# Antibody Fv variants against a bacterial thioredoxin-dependent peroxiredoxin

The surface this antibody Fv covers on a bacterial thioredoxin-dependent peroxiredoxin consists mainly of two helical stretches and the loop that follows the second. Acidic and basic side chains mingle there with tyrosines and prolines. All structures and outcomes described here are computed predictions, not measurements.

Target sequence: MALKEGDKAPDFTLPGDDGKPLSLKKLRGKKIVLYFYPKDDTPGCTKEACGFRDSYAALKRKKVEVIGVSKDSVERHARFKEKYDLPFPLVSDEGGEAIQAYGVWKKKSLYGRSFMGIERSTFLIDEKGVLRGIWRKVKVGGHVEEVEAAIKAL

Starting design: VH: QVQLVQSGAEVKKPGSSVKVSCKASGGTFDDNKINWVRQAPGQGLEWMGGIISFFDITNYAQKFQGRVTITADKSTSTAYMELSSLRSEDTAVYYCARGADRKVGYGVSRDVWGQGTTVTVSS VL: QSVLTQPPSASGTPGQRVTISCSGSSSNIENRWVNWYQQLPGTAPKLLIYDNNQRPSGVPDRFSGSKSGTSASLAISGLQSEDEADYYCAAYDDSLNSRVFGGGIKLTVL

Structure prediction before any mutation:
Amino acid sequence: MALKEGDKAPDFTLPGDDGKPLSLKKLRGKKIVLYFYPKDDTPGCTKEACGFRDSYAALKRKKVEVIGVSKDSVERHARFKEKYDLPFPLVSDEGGEAIQAYGVWKKKSLYGRSFMGIERSTFLIDEKGVLRGIWRKVKVGGHVEEVEAAIKAL
Amino acid sequence: QVQLVQSGAEVKKPGSSVKVSCKASGGTFDDNKINWVRQAPGQGLEWMGGIISFFDITNYAQKFQGRVTITADKSTSTAYMELSSLRSEDTAVYYCARGADRKVGYGVSRDVWGQGTTVTVSS
Amino acid sequence: QSVLTQPPSASGTPGQRVTISCSGSSSNIENRWVNWYQQLPGTAPKLLIYDNNQRPSGVPDRFSGSKSGTSASLAISGLQSEDEADYYCAAYDDSLNSRVFGGGIKLTVL
Repeated sequence: MALKEGDKAPDFTLPGDDGKPLSLKKLRGKKIVLYFYPKDDTPGCTKEACGFRDSYAALKRKKVEVIGVSKDSVERHARFKEKYDLPFPLVSDEGGEAIQAYGVWKKKSLYGRSFMGIERSTFLIDEKGVLRGIWRKVKVGGHVEEVEAAIKAL
Repeated sequence: QVQLVQSGAEVKKPGSSVKVSCKASGGTFDDNKINWVRQAPGQGLEWMGGIISFFDITNYAQKFQGRVTITADKSTSTAYMELSSLRSEDTAVYYCARGADRKVGYGVSRDVWGQGTTVTVSS
Repeated sequence: QSVLTQPPSASGTPGQRVTISCSGSSSNIENRWVNWYQQLPGTAPKLLIYDNNQRPSGVPDRFSGSKSGTSASLAISGLQSEDEADYYCAAYDDSLNSRVFGGGIKLTVL
């Protein structure tokens, strides 16, 4: 079943970039920008992460947390976070638990090849764990601004 | 063998701008972060920002946001830091630094720092 | 002042072990990798320890780093006169969205 606004955001507990478990359920009381991206340290994924980084101070003042999710290892996440000064957690979903629960594991085409991968997506989750915004097939340019506008409209 | 050579000392008036260059030789330029760090006389180190030119990705210290612009010219392997609206407390030595290479199987080399550029802001 | 706190000075005698501290918070040291820099008088800083406890090539193994909670430490064993320098801890701070250095500690070898 495809997730829609008003649904409860699927919970997960997965290792963050620091090796410690990050549990979505334990973040009640905060708005959450949960975004899924294909792979650390690639052009689009880096620009997206740095876009959220540059807005992060403003987001934190509004009690918004940002969480990035990919299949990269804890070690790769830690290096990505350090290289680009990312201030928010990166979740390692090597097994695809959260990726599957959010319906972002999709058939993709690149250079005429078909393969399975993460469809760049963002989910805005309110303080009660309810989905208030869903962006799929995200184009990085302007995306952070769209998410900020949606947060303001809450 | 990587070397970073910075432009020469500058004396500036309050309210003006300064642009310091940092030319890299003897290694890769694009994929390594070039950081800018300053040190006021008798004071500690202060990070200003950095650039990874391969992706044209910058990050600026919150304190300097709006006053600092860091750029790079890949064709000349040169990074630039421009600080505007200078005040007397901006008097410092300005360093560029290239982060250490991280290579599997060969260890991690030490970072590389430029010689520093003294900027004096006198009123 | 810096969000990373270092004592202003420390001293030791040749051959002894000295430990240099750096105190931070959950927005920096606790959740971020800590680097250490050595600055000899009149020179640019140099990376001494990266990623909490790793040594770059050419750094002697008598230098070691560690981290516990919101605090980091640099230990120097077999202290030598050339170790007389300023030492800075550094880490990214999530609240400031900036890299920060500690205030620095002047190590004197007596």

HC and LC mark residues of the binder's heavy and light chains, each numbered sequentially. Residues without a chain label belong to the target.

## LC Asn31 to Ser and LC Asp94 to Asn

Changing LC Asn31 to Ser and LC Asp94 to Asn makes the design rank far better than the start. In CDR-L1, LC Asn31 only grazes Asp18 and Lys20, and the serine has no lasting contact. In CDR-L3, LC residue 94 rests against Pro87 before and after.

These contacts do not explain the gain, and neither change can be credited alone. Both carry forward into the parent, the best design so far, on which the next trial is built and against which it is judged.

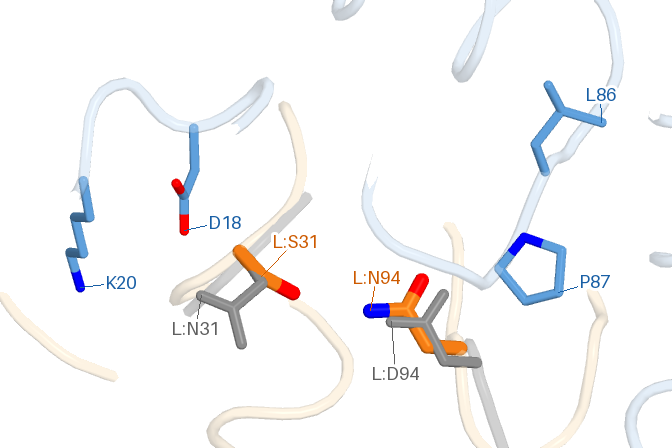
LC Asn31 to Ser and LC Asp94 to Asn, with old side chains gray, new ones orange, and the target's Asp18, Lys20 and Pro87 blue. Here and below, any dashes link polar atoms that lie close in one sampled model; some don't hold up in repeat predictions, and the text doesn't count them.

## LC Tyr92 to Lys

With LC Tyr92 changed to Lys, the modelled interaction gets much weaker. This CDR-L3 tyrosine lies against Asp85 and Pro87 and hydrogen-bonds to the Asp85 backbone. The variant cannot be placed reliably on the target. A flexible, charged chain is probably a poor substitute for a flat ring on this loop.

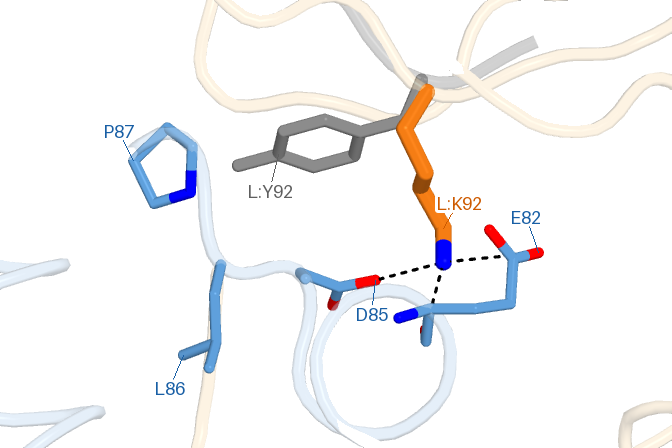
LC Tyr92 to Lys beside the target's Asp85, Leu86 and Pro87.

## HC Phe55 to Leu and LC Arg32 to Ala

The trial combining HC Phe55 to Leu with LC Arg32 to Ala ranks far worse. In the parent, HC Phe55 of CDR-H2 covers Thr42, Pro43, Thr46 and Tyr84. LC Arg32 of CDR-L1 hydrogen-bonds to the backbone of Lys81 and Leu86 and forms a salt bridge with Glu82, while lying against the similarly charged Lys81.

The variant has no dependable pose. Alanine cannot supply those polar bonds, and leucine offers less surface than phenylalanine, so either loss could be responsible.

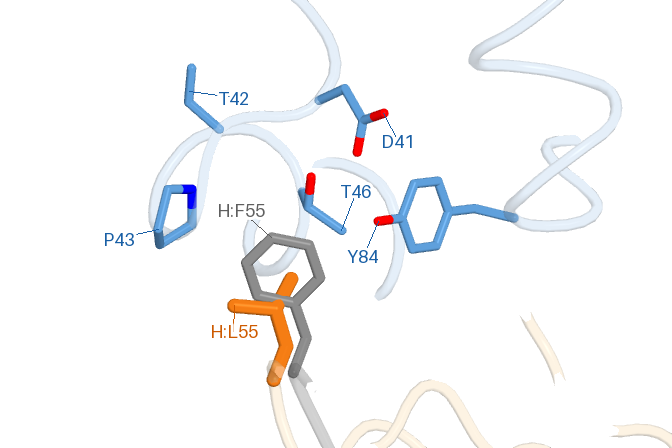
HC Phe55 to Leu with the target's Thr42, Pro43, Thr46 and Tyr84.

## LC Asn97 to Asp

Changing LC Asn97 to Asp weakens the modelled interaction sharply. The CDR-L3 asparagine hydrogen-bonds to the Arg53 backbone, whereas the aspartate merely brushes Tyr56 and Pro87. Aspartate has a similar shape but lacks the amide's hydrogen-bond donor, and its charge may be costly beside these largely nonpolar residues.

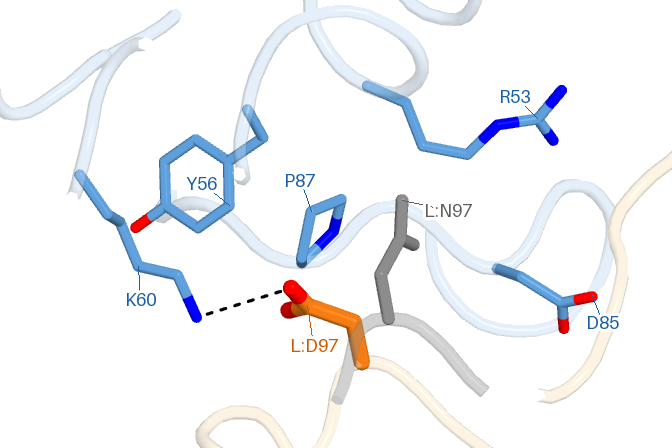
LC Asn97 to Asp near the target's Arg53, Tyr56 and Pro87.

## HC Ile57 to Arg and LC Asn97 to Leu

Together, HC Ile57 to Arg and LC Asn97 to Leu rank better than the parent. In CDR-H2, the arginine keeps the isoleucine's contact with Cys50 and adds a salt bridge to Asp54. The leucine gives up the bond to the Arg53 backbone and settles against Tyr56, Ala57 and Pro87, a patch that plausibly suits a hydrophobic side chain.

The trial does not separate their contributions, but it shows that the asparagine's hydrogen bond is dispensable in this combination. Both changes enter the parent.

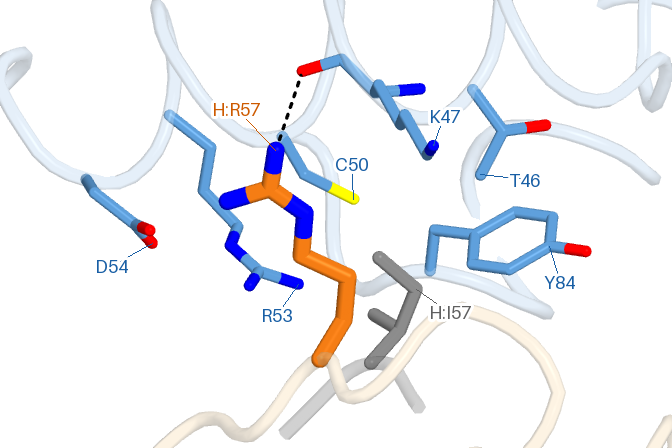
HC Ile57 to Arg with the target's Cys50, Arg53 and Asp54.

## LC Glu30 to Gln and LC Leu97 to Ala

The design ranks far worse when LC Glu30 goes to Gln and LC Leu97 to Ala. LC Glu30, in CDR-L1, forms a salt bridge with Lys20 that a neutral amide cannot reproduce. Alanine is probably too short to span Tyr56, Ala57 and Pro87 as leucine does. The variant's placement is uncertain, and the loss cannot be assigned to one change.

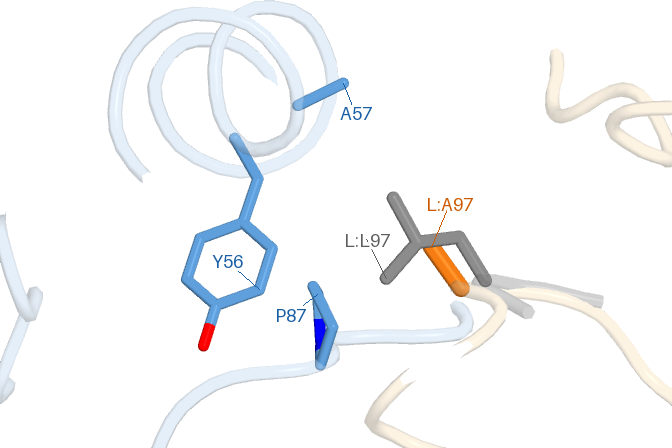
LC Leu97 to Ala beside the target's Tyr56, Ala57 and Pro87.

## LC Arg32 to Asp and LC Tyr92 to Phe

Pairing LC Arg32 to Asp with LC Tyr92 to Phe gives a much weaker modelled interaction. No trustworthy pose emerges, so any explanation rests on the parent's contacts. Aspartate puts a negative charge where arginine pairs with Glu82. Phenylalanine keeps the ring but lacks the hydroxyl that presumably bonds to the Asp85 backbone. Either could matter.

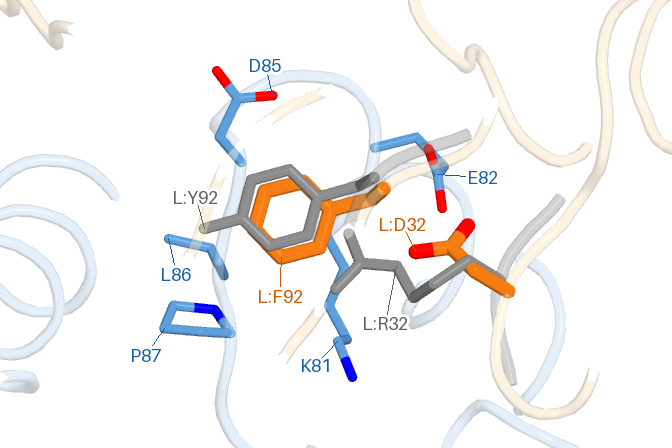
LC Arg32 to Asp and LC Tyr92 to Phe, laid onto the parent's pose, with the target's Lys81, Glu82, Asp85 and Pro87.

## LC Tyr92 to Trp

LC Tyr92 to Trp ranks far below the parent. The variant has no reliable pose to compare with tyrosine's fit on Asp85 and Pro87. Since lysine also fares badly, the position seems to need more than a large or aromatic side chain, perhaps tyrosine's particular ring size and hydroxyl placement.

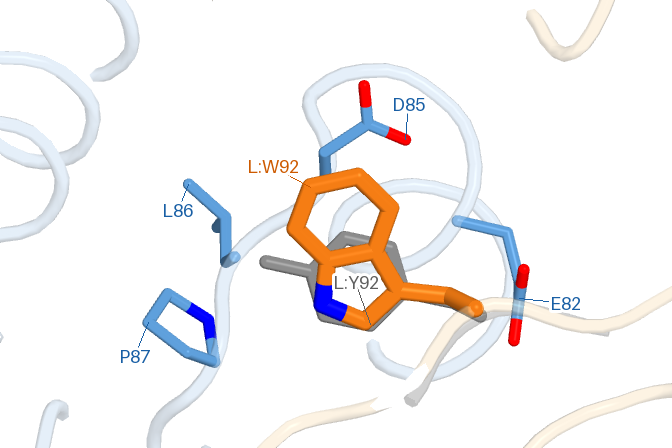
LC Tyr92 to Trp with the target's Glu82, Asp85 and Pro87.

## HC Asn59 to Glu

Changing HC Asn59 to Glu leaves the modelled interaction far weaker. This CDR-H2 asparagine leans on Arg53 and hydrogen-bonds to Asp85. Glutamate could in principle pair with the arginine, but it is longer and would bring an acid close to Asp85. Repulsion or poor fit is plausible, though the variant's pose is too uncertain to show either.

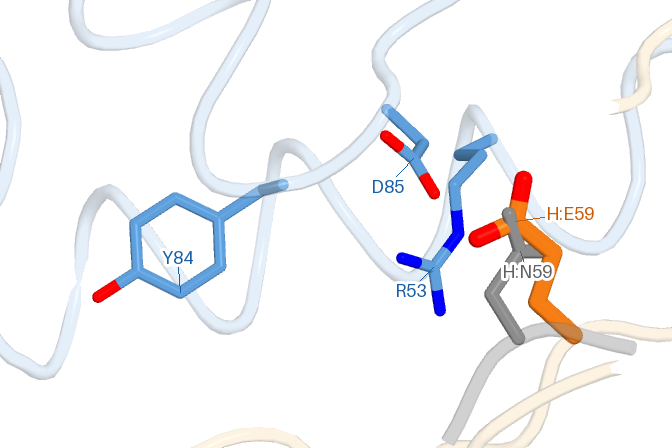
HC Asn59 to Glu near the target's Arg53, Tyr84 and Asp85.

## LC Arg32 to Asp

On its own, LC Arg32 to Asp ranks far worse. The bonds to Glu82 and to the backbone of Lys81 and Leu86 disappear, and the binder adopts a different pose in which the aspartate pairs with Lys83.

Arginine's reach and hydrogen bonding apparently outweigh any repulsion from Lys81. This change could also account for the earlier loss alongside LC Tyr92 to Phe, leaving the effect of that phenylalanine unknown.

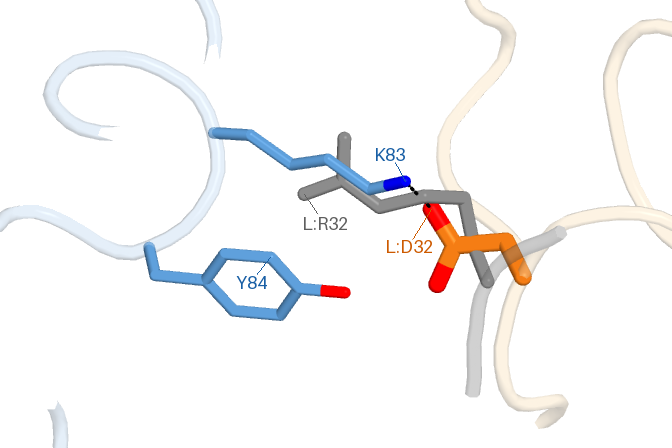
LC Arg32 to Asp, with the parent laid onto the new pose, beside the target's Lys83 and Tyr84.

## HC Phe55 to Asn and LC Arg32 to Asp

HC Phe55 to Asn combined with LC Arg32 to Asp greatly weakens the modelled interaction. The binder finds no convincing placement. A small amide would probably lose the ring's contact with Pro43, Thr46 and Tyr84, but the LC change is already damaging alone, so the trial says little about HC position 55.

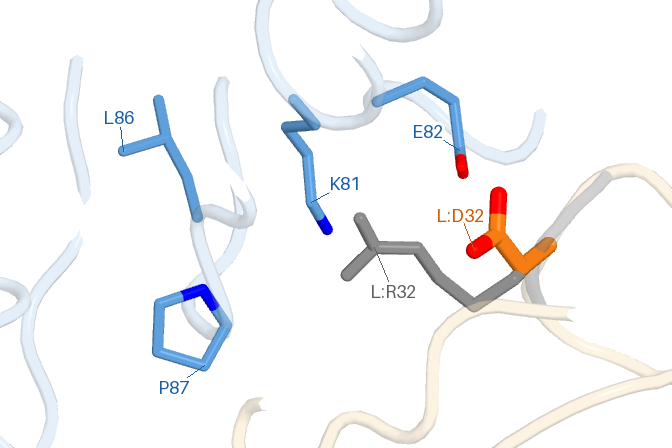
LC Arg32 to Asp, laid onto the parent's pose, with the target's Lys81, Glu82 and Leu86.

## HC Arg57 to Tyr

With HC Arg57 changed to Tyr, the modelled interaction gets stronger. The salt bridge to Asp54 goes, and the ring lies against Thr46, Lys47 and Tyr84 as well as Cys50. Elsewhere, LC Glu30 gains close contact with Lys20.

Broad packing appears to be worth more here than the charge pair. Isoleucine touches the same residues in the starting design, so the ring's advantage may lie in how it fills the space. The tyrosine is carried forward.

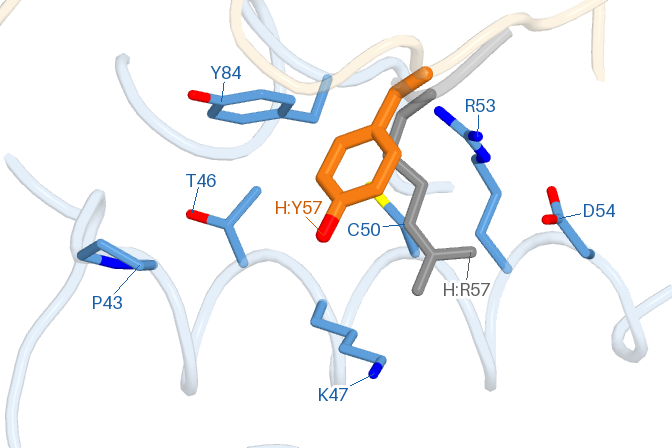
HC Arg57 to Tyr among the target's Thr46, Lys47, Cys50, Asp54 and Tyr84.

## HC Ile52 to Val

HC Ile52 to Val ranks about level with the parent. Both CDR-H2 side chains contact Lys83 and Tyr84, suggesting that the extra carbon adds little. HC Asp31 gains a backbone hydrogen bond with Lys83 but approaches the like charge of Asp41, and HC Arg102 comes to rest on Arg79. The parent keeps isoleucine.

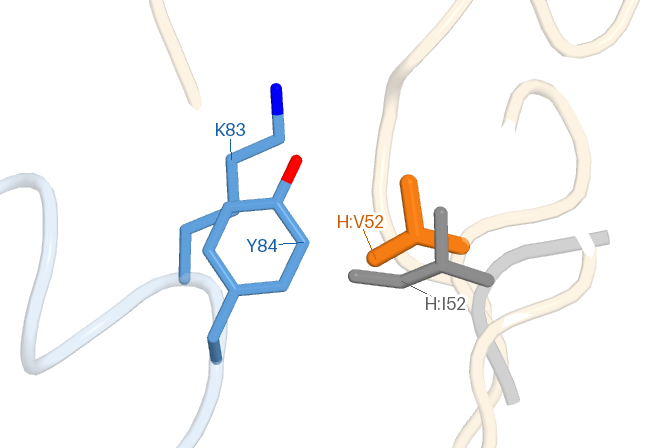
HC Ile52 to Val beside the target's Lys83 and Tyr84.

## HC Asn59 to Tyr

Changing HC Asn59 to Tyr makes the design rank far worse. The tyrosine hydrogen-bonds to Arg53 and touches Arg53, Tyr84 and Asp85, but the hydrogen bond to Asp85 is lost. HC Phe55 and HC Tyr57 both lose Tyr84, and HC Ile52 loses Lys83. Farther off, HC Arg102 nears the like charge of Arg79, and LC Arg32 presses on Glu82.

The bulky ring seems to make its own contacts at its neighbours' expense. Taken with the glutamate result, this suggests a position suited to a small, neutral partner for Asp85.

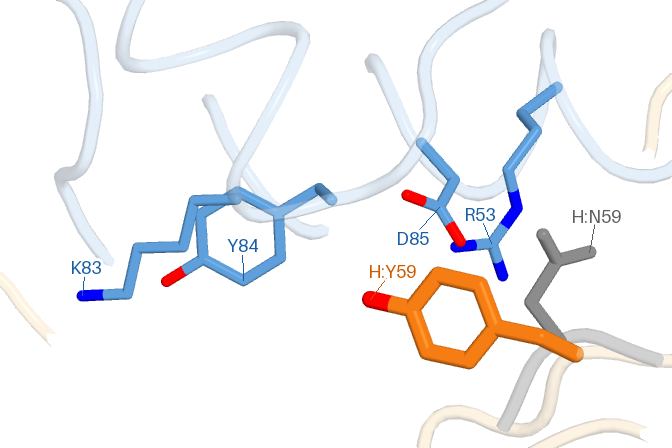
HC Asn59 to Tyr with the target's Arg53, Lys83, Tyr84 and Asp85.

## The resulting design and what the target wants

The best design carries LC Asn31 to Ser, LC Asp94 to Asn, LC Asn97 to Leu and HC Ile57 to Tyr. It ranks far better than the start, and its interface is predicted with confidence.

Final design: VH: QVQLVQSGAEVKKPGSSVKVSCKASGGTFDDNKINWVRQAPGQGLEWMGGIISFFDYTNYAQKFQGRVTITADKSTSTAYMELSSLRSEDTAVYYCARGADRKVGYGVSRDVWGQGTTVTVSS VL: QSVLTQPPSASGTPGQRVTISCSGSSSNIESRWVNWYQQLPGTAPKLLIYDNNQRPSGVPDRFSGSKSGTSASLAISGLQSEDEADYYCAAYDNSLLSRVFGGGIKLTVL

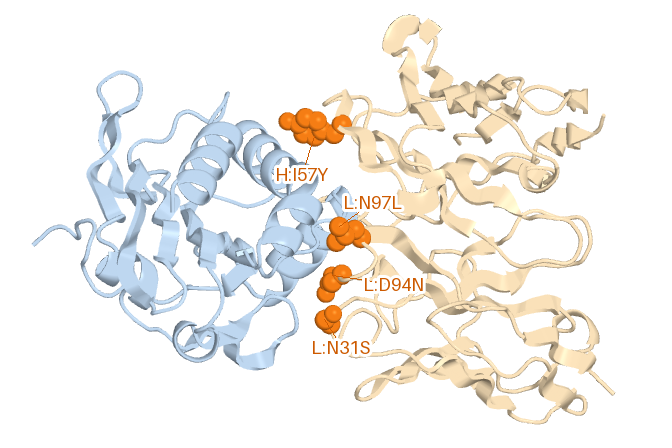
The whole final complex, with the target pale blue, the binder pale orange and side chains that differ from the start as orange spheres.

The predictions favor a polar network along the target's Lys81 to Pro87. Single changes support keeping LC Arg32 for Glu82 and the nearby backbone, LC Tyr92 on Asp85 and Pro87, and the compact HC Asn59 at Asp85. HC Asp31, HC Lys33 and LC Arg99 add salt bridges to this stretch, and LC Trp33 lies along the helix, but these are untested.

Around that network, they favor packing: tyrosine at HC 57 and a branched hydrophobic residue, isoleucine or valine, at HC 52. Support for LC Leu97 on the Tyr56 patch, HC Phe55 near Pro43, LC Glu30 opposite Lys20, and the neutral LC Ser31 and LC Asn94 comes only from paired changes.

They disfavor aspartate at LC 32 or LC 97, lysine or tryptophan at LC 92, and glutamate or tyrosine at HC 59. On this surface, a nearby lysine or arginine is not reason enough to add an acid, and extra contacts from a larger side chain must be weighed against those its neighbours lose.